# Side-chain changes in a minibinder against a cupin domain-containing protein

The target is a cupin domain-containing protein from Candidatus Kryptonia.

Target sequence: MKLTRWDKSYKPDVEELKNILRSEGMTPYIWMDEPGTYYGNHSHAFDEVRWVVSGKMRYGVNNEEFVLGPGDRLDLPAGTIHWARVEGDEPVVYLCASK

Starting binder sequence: GPTRAELQQAKFEFREALLEDDLDRAIEVLEDLLKKAKNERNKEVIRFIIELLKKAKKTEDKEERRKIMMSVLEEFNMVAVKMFKEAN

Here is the predicted structure of the unmutated complex.
């Protein structure tokens, strides 16, 4: 897996992030989850990307935990077991993409 | 109506189907959700999304298909929020 932290002084712009994902050959779409949403441990037969626009999502991968905030991107290779939970009291808005 | 857990599972499966461009599976998820839904306005929205997915399946023009899928996502996000607030 690869975790890329947002390193810019401005907030992520959803259309900018979509364009980046499209330039990488992916089809992004936007998703929103409410506080209390939890996705238990699972994996997929495809590579996937999660890119947070607003809010926070906690991920568990390979016995490590980390929180994605605005602009943070997670690349999950096929077969990577992970779980996810909305962090805090605000909804999370993020881009989902695969190739 | 569906429980919060059932709704969360349906949202997960729908997202996964769309990531795979598996529109048949996406339709199946919504049809199953429709069986559990009780609010008539929510059911009408779910039926509309199913029809959009069927239209997208028959659409070969990539730009038009993309526009249809954007409508699918917009409608699904809105109805999912309403159903989540209604769930026990």

All structures and effects on binding described here come from computational predictions rather than measurements.

## Binder helices 1, 3 and 4

The first mutant combines Lys11His, Phe12Trp and Arg15Lys in binder helix 1 with Asn77Leu in helix 4, and its predicted affinity is lower than that of the starting design. Neither sequence settles reliably on the target, so contacts cannot explain the difference. The starting sequence remains the working design.

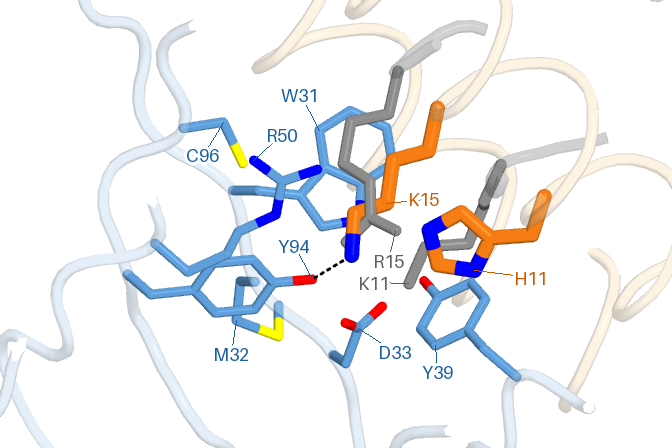
Arg15Lys and Lys11His near target Trp31, Asp33 and Tyr94, with old side chains gray, new ones orange and target residues blue. Here and below, any dashes link polar atoms that lie close in one sampled model; the description keeps to bonds found in a majority of the models.

Phe12Met alone leaves predicted affinity essentially unchanged. A flexible hydrophobic side chain replaces an aromatic ring in helix 1, but the binder's placement remains uncertain, and Phe12 is retained.

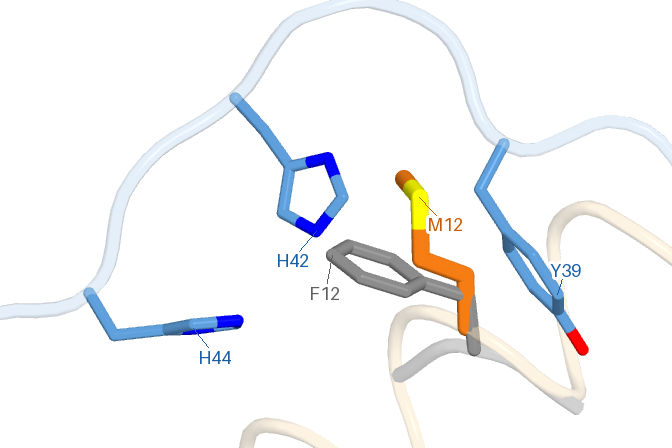
Phe12Met beside target Tyr39, His42 and His44.

With Glu16Leu and Phe84His, predicted affinity is lower. The pair removes a charge from helix 1 and makes a helix 4 ring more polar. There is still no dependable complex to interpret, and both changes are dropped.

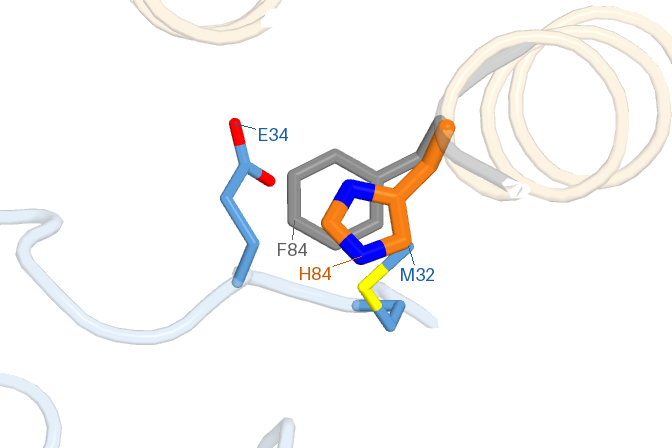
Phe84His near target Met32 and Glu34, with the old binder superimposed on the new pose.

Gln8His with Asn77Lys also gives lower predicted affinity. Both changes replace neutral amides, in helices 1 and 4 respectively, but the binding mode is unresolved and offers no explanation. Neither is kept.

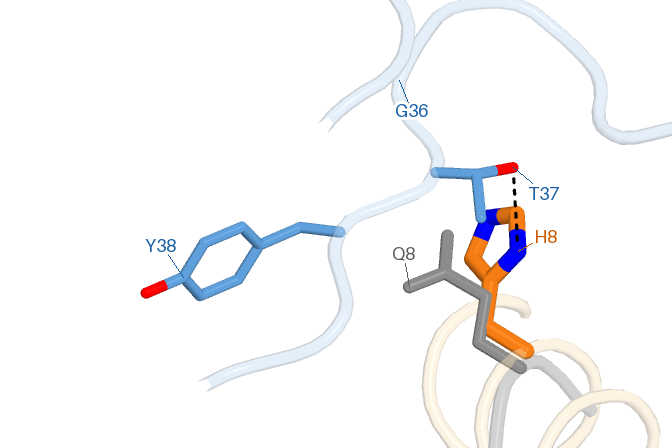
Gln8His beside target Gly36, Thr37 and Tyr38.

Ile49Leu, in helix 3, gives much higher predicted affinity. The binder now adopts a well-defined position, although Leu49 itself makes no consistent contact with the target. Leucine suits helices better than β-branched isoleucine and fills space differently, so it may help indirectly by settling the binder's fold. This mutant becomes the working design.

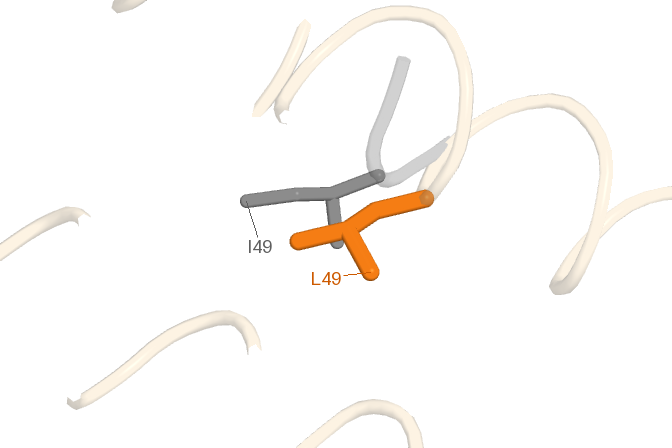
Ile49Leu, with no target residue near enough to be shown.

## The target segment around Trp31

For Lys11Glu with Glu16Asn, predicted affinity is much lower. In the working design, Lys11 lies against target Trp31, hydrogen-bonds to the backbone of target Met32 and forms a salt bridge with target Asp33, while Glu16 hydrogen-bonds to target His44. The mutant has no reliable placement. Putting a negative charge beside Asp33 is a plausible cause, though Asn16 may contribute, and both changes are discarded.

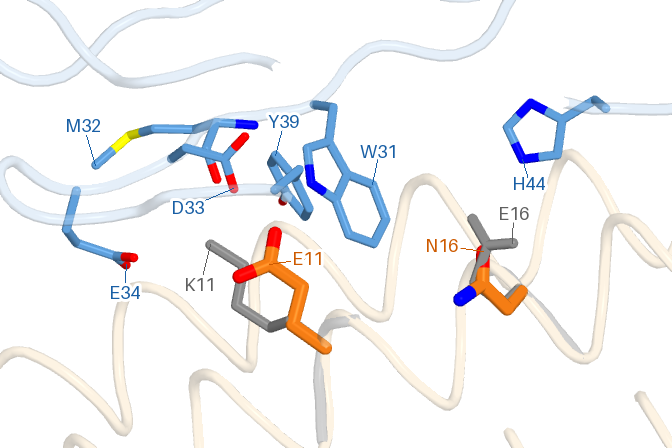
Lys11Glu and Glu16Asn near target Trp31, Asp33 and His44, with the mutant superimposed on the earlier design's pose.

Asp32Asn and Asn77Ser together yield higher predicted affinity. Binder position 32, in helix 2, has no persistent target contact in either form. Ser77, like the asparagine before it, rests against target Trp31 and hydrogen-bonds to the backbone of target Met32. These contacts do not explain the gain, which could reflect a smaller polar side chain at 77 or one less negative charge. Both changes enter the working design.

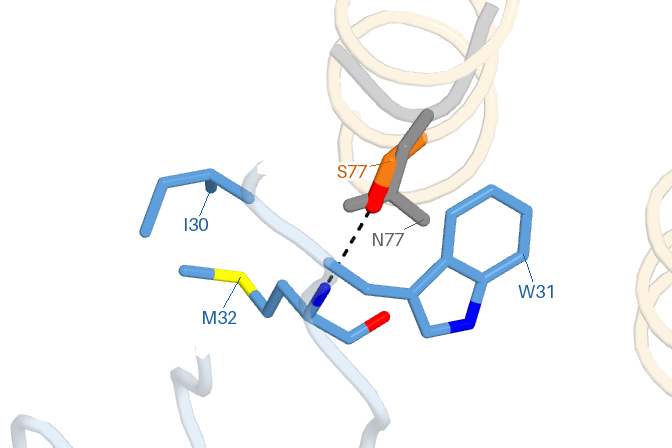
Asn77Ser beside target Ile30, Trp31 and Met32.

Predicted affinity is much lower when Gln8Glu is paired with the reversion Ser77Asn. Gln8 sits against target Thr37, whereas Glu8 only grazes it, and Asn77 keeps the contacts that serine made. An added negative charge may be unwelcome near the loop carrying target Asp33 and Glu34, but its effect cannot be separated from the reversion. Gln8 and Ser77 stay.

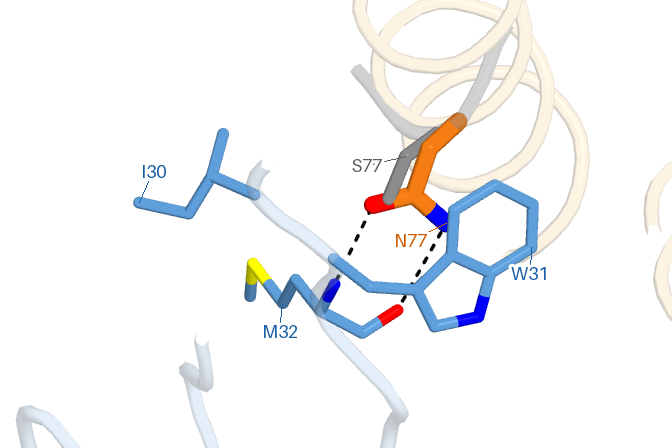
Ser77Asn beside target Ile30, Trp31 and Met32.

Phe84Leu makes no appreciable difference to predicted affinity. Both side chains lean on target Glu34 from the end of helix 4, suggesting that this contact does not require an aromatic ring. The working design keeps phenylalanine.

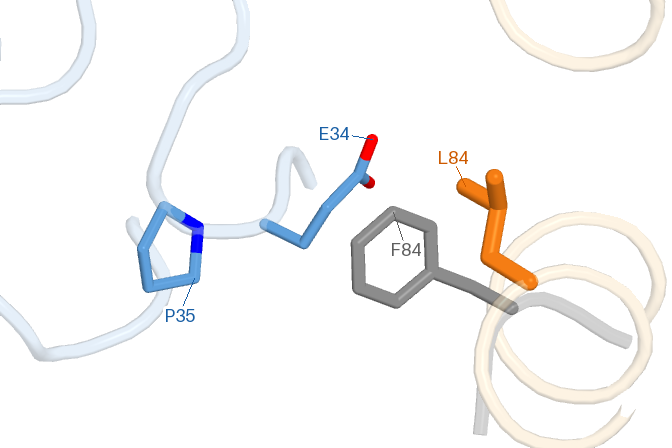
Phe84Leu next to target Glu34 and Pro35.

A mutant carrying Lys11Met, Arg66Trp, Leu73Tyr and Phe76Ile has much lower predicted affinity. Methionine cannot supply the salt bridge or side-chain hydrogen bond of Lys11. In helix 4 of the working design, Arg66 hydrogen-bonds to target Thr27, Ser98 and Lys99, Leu73 covers target Tyr29 and Trp31, and Phe76 also meets Trp31. The mutant loses its defined binding mode, perhaps through both missing polar contacts and crowding by larger rings. No single change can be blamed, and none is kept.

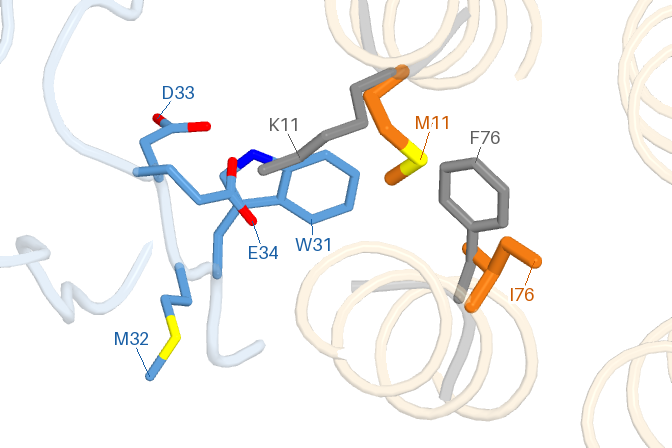
Lys11Met and Phe76Ile near target Trp31, Met32 and Asp33, with the mutant superimposed on the earlier design's pose.

## The surface around target Tyr29 and Thr27

Arg15Tyr on its own makes predicted affinity much lower. Arg15 extends from helix 1 across target Tyr29 and Trp31 and hydrogen-bonds to target Tyr94, despite the nearby positive charge of target Arg50. Tyrosine removes that like-charge pairing, yet the complex becomes uncertain. The site probably suits a long, flexible side chain whose flat, charged tip can lie against aromatic rings and donate hydrogen bonds. Arg15 is retained.

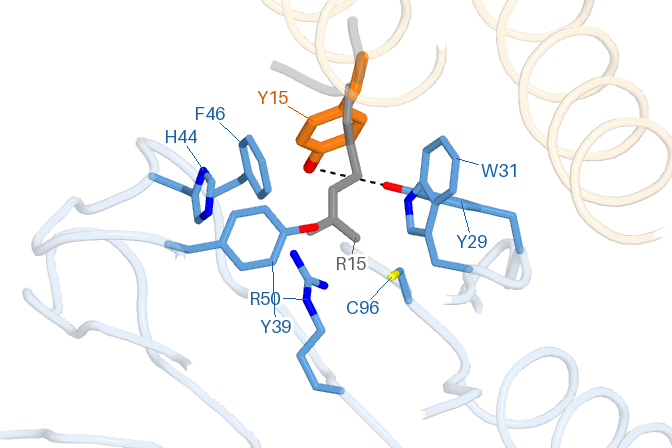
Arg15Tyr among target Tyr29, Trp31, Tyr39 and Arg50.

After Arg66Thr, predicted affinity is about the same. Threonine still touches target Thr27 but gives up the hydrogen bonds to Thr27, Ser98 and the backbone of the target's C-terminus. Such bonds to a chain end may be worth little, perhaps because water readily replaces them. The change is not adopted.

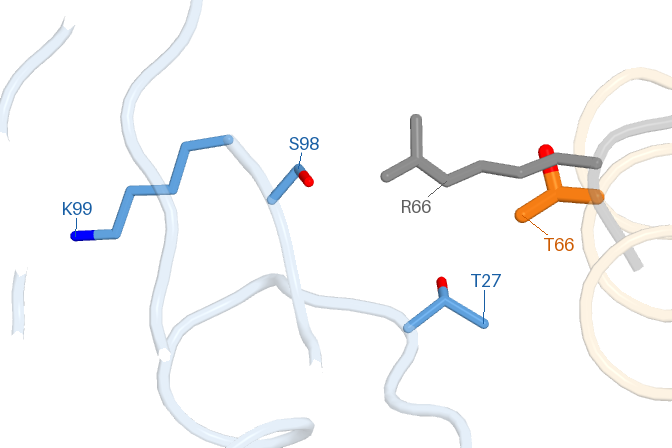
Arg66Thr near target Thr27, Ser98 and Lys99.

Combining Arg15Tyr with Val81Arg gives much lower predicted affinity. Besides removing the arginine that spans target Tyr29 and Trp31, this puts a charge where Val81 makes a nonpolar contact with target Met32. The binder again lacks a trustworthy placement. Since Arg15Tyr does this by itself, the mutant says little about Arg81, and it is set aside.

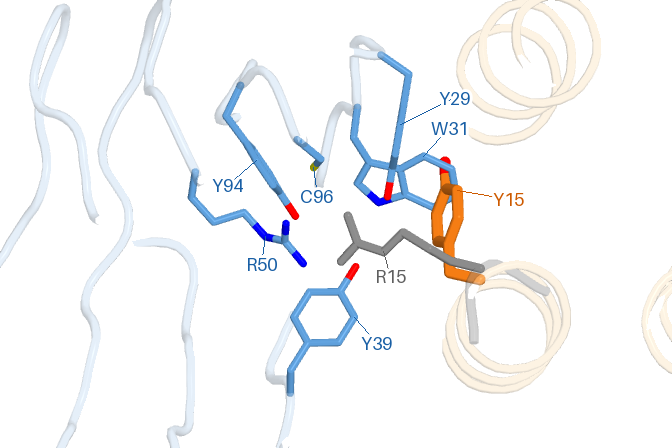
Arg15Tyr near target Tyr29, Trp31 and Tyr94, with the mutant superimposed on the earlier design's pose.

Met70Leu with Ala80Pro results in lower predicted affinity. Leu70 preserves the contacts of methionine with target Thr27 and Tyr29, and position 80 has no regular target contact before or after. However, binder Phe84 loses its contact with target Glu34. Proline lacks the backbone NH needed for helical hydrogen bonding and may distort the end of helix 4, although it is not tested alone. The working design is unchanged.

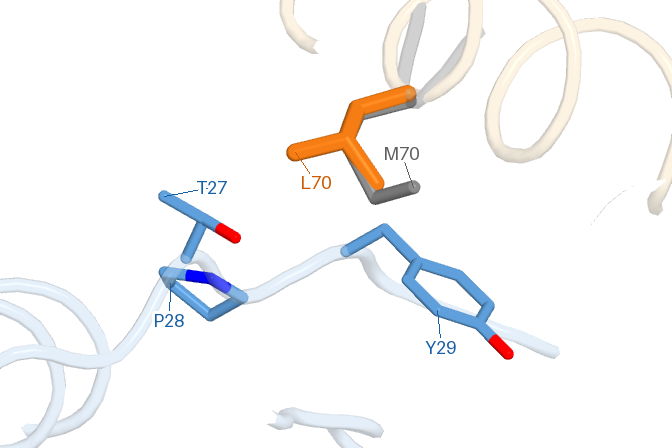
Met70Leu beside target Thr27, Pro28 and Tyr29.

## The target strand and loop from Trp31 to Thr37

Predicted affinity holds about level with Phe76Ala and Phe84Tyr. Ala76 no longer reaches target Trp31, while Tyr84 keeps the contact with target Glu34 and adds a hydrogen bond to the backbone of target Pro35. A loss and a gain may cancel, or both may be minor. Neither change is carried forward.

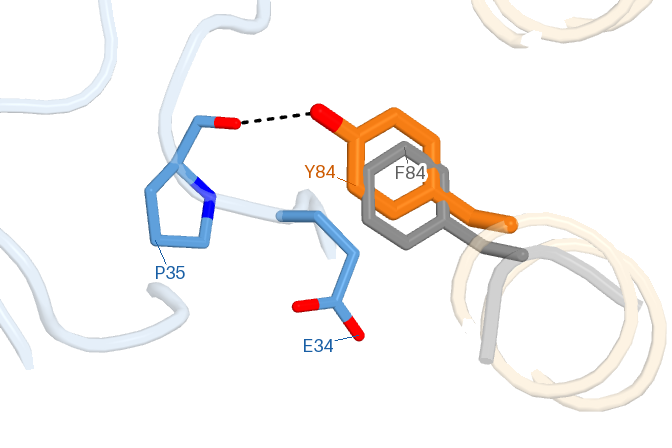
Phe84Tyr next to target Glu34 and Pro35.

The pair Gln8Tyr and Ser77Ile has lower predicted affinity. Tyr8 maintains the contact with target Thr37. Ile77 presses against target Trp31 and Met32 but cannot make the serine's hydrogen bond to the Met32 backbone. Covering a backbone polar group without giving it a partner may be costly, though Tyr8 could share responsibility. Both changes are dropped.

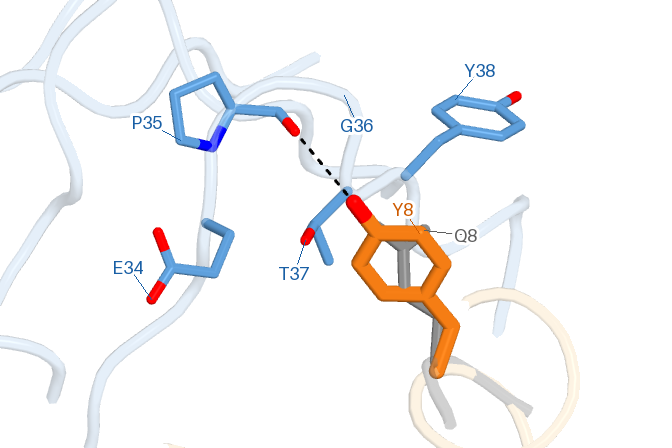
Gln8Tyr beside target Pro35, Gly36 and Thr37.

With Lys11Asn alone, predicted affinity is much lower. The short, neutral asparagine only brushes target Trp31 and Asp33, losing the salt bridge and the hydrogen bond to the backbone of target Met32. Binder Gln8 also loses contact with target Thr37. This suggests that position 11 needs both reach and positive charge, consistent with the mutants containing glutamate or methionine there. Lys11 stays.

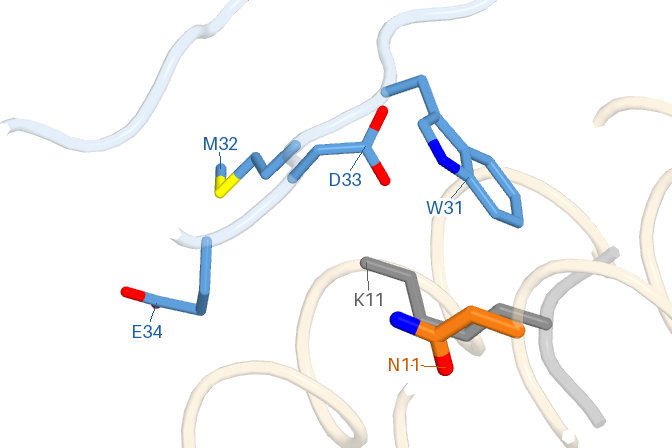
Lys11Asn near target Trp31, Met32, Asp33 and Glu34.

Leu18Val, Phe48Lys, Val81Tyr and Phe84Trp together give higher predicted affinity. Binder positions 18 and 48, in helices 1 and 3, make no lasting target contact in either form. Tyr81 extends the valine's contact with target Met32 to Glu34 and Pro91, and Trp84 covers target Pro35 as well as Glu34. Elsewhere, binder Arg15 gains a hydrogen bond to target Tyr39, while binder Glu16 loses contact with target His44. Broader coverage by the larger rings is a plausible source of the gain, but no change is isolated. All four enter the working design.

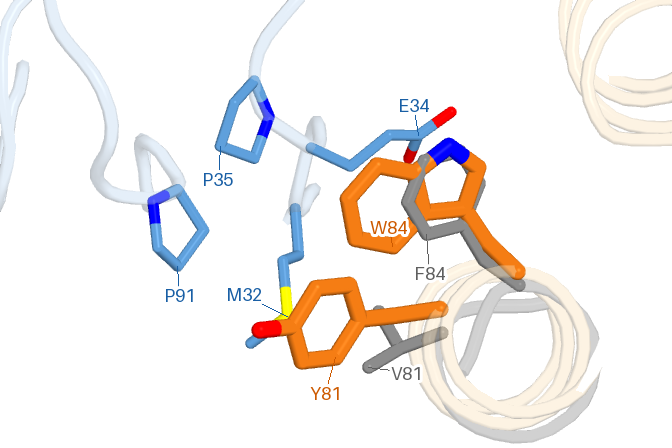
Val81Tyr and Phe84Trp against target Met32, Glu34, Pro35 and Pro91.

## The interface as a whole

This last mutant is the best design overall, with a confidently modelled interface and much higher predicted affinity than the start. It carries Leu18Val, Asp32Asn, Phe48Lys, Ile49Leu, Asn77Ser, Val81Tyr and Phe84Trp.

Final binder sequence: GPTRAELQQAKFEFREAVLEDDLDRAIEVLENLLKKAKNERNKEVIRKLIELLKKAKKTEDKEERRKIMMSVLEEFSMVAYKMWKEAN

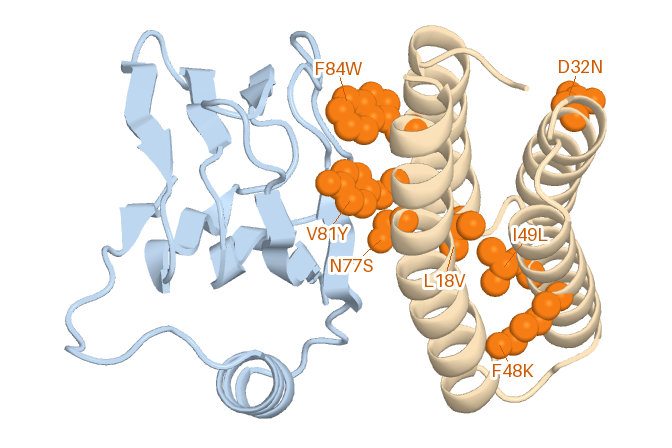
The final complex, with the target pale blue, the binder pale orange and side chains that differ from the start shown as orange spheres.

The predictions favor a binder whose helices 1 and 4 cover target Tyr29 and Trp31 and pair with the neighboring backbone and charges. The clearest preferences are for lysine at binder position 11, which in the final model reaches target Asp33 and Glu34, and arginine at 15, among the target's aromatic rings. Leucine at 49 appears to support the interface indirectly.

Binder Met70, Leu73 and Phe76 provide nonpolar cover for the Tyr29 and Trp31 patch, with Phe12 against target Tyr39 and Leu19 against target Tyr29 and Phe46. Binder Glu74 pairs with target Lys18 and the backbone of target Ile30. These roles rest mainly on modelled contacts. Evidence from combined changes favors a small hydrogen-bonding side chain at 77 and large aromatics at 81 and 84, while position 66 tolerates threonine.

The predictions argue against shortening and neutralizing Lys11 or replacing Arg15 with tyrosine. More tentatively, they disfavor acidic residues at binder positions 8 and 11, a purely hydrophobic side chain at 77, and proline within helix 4.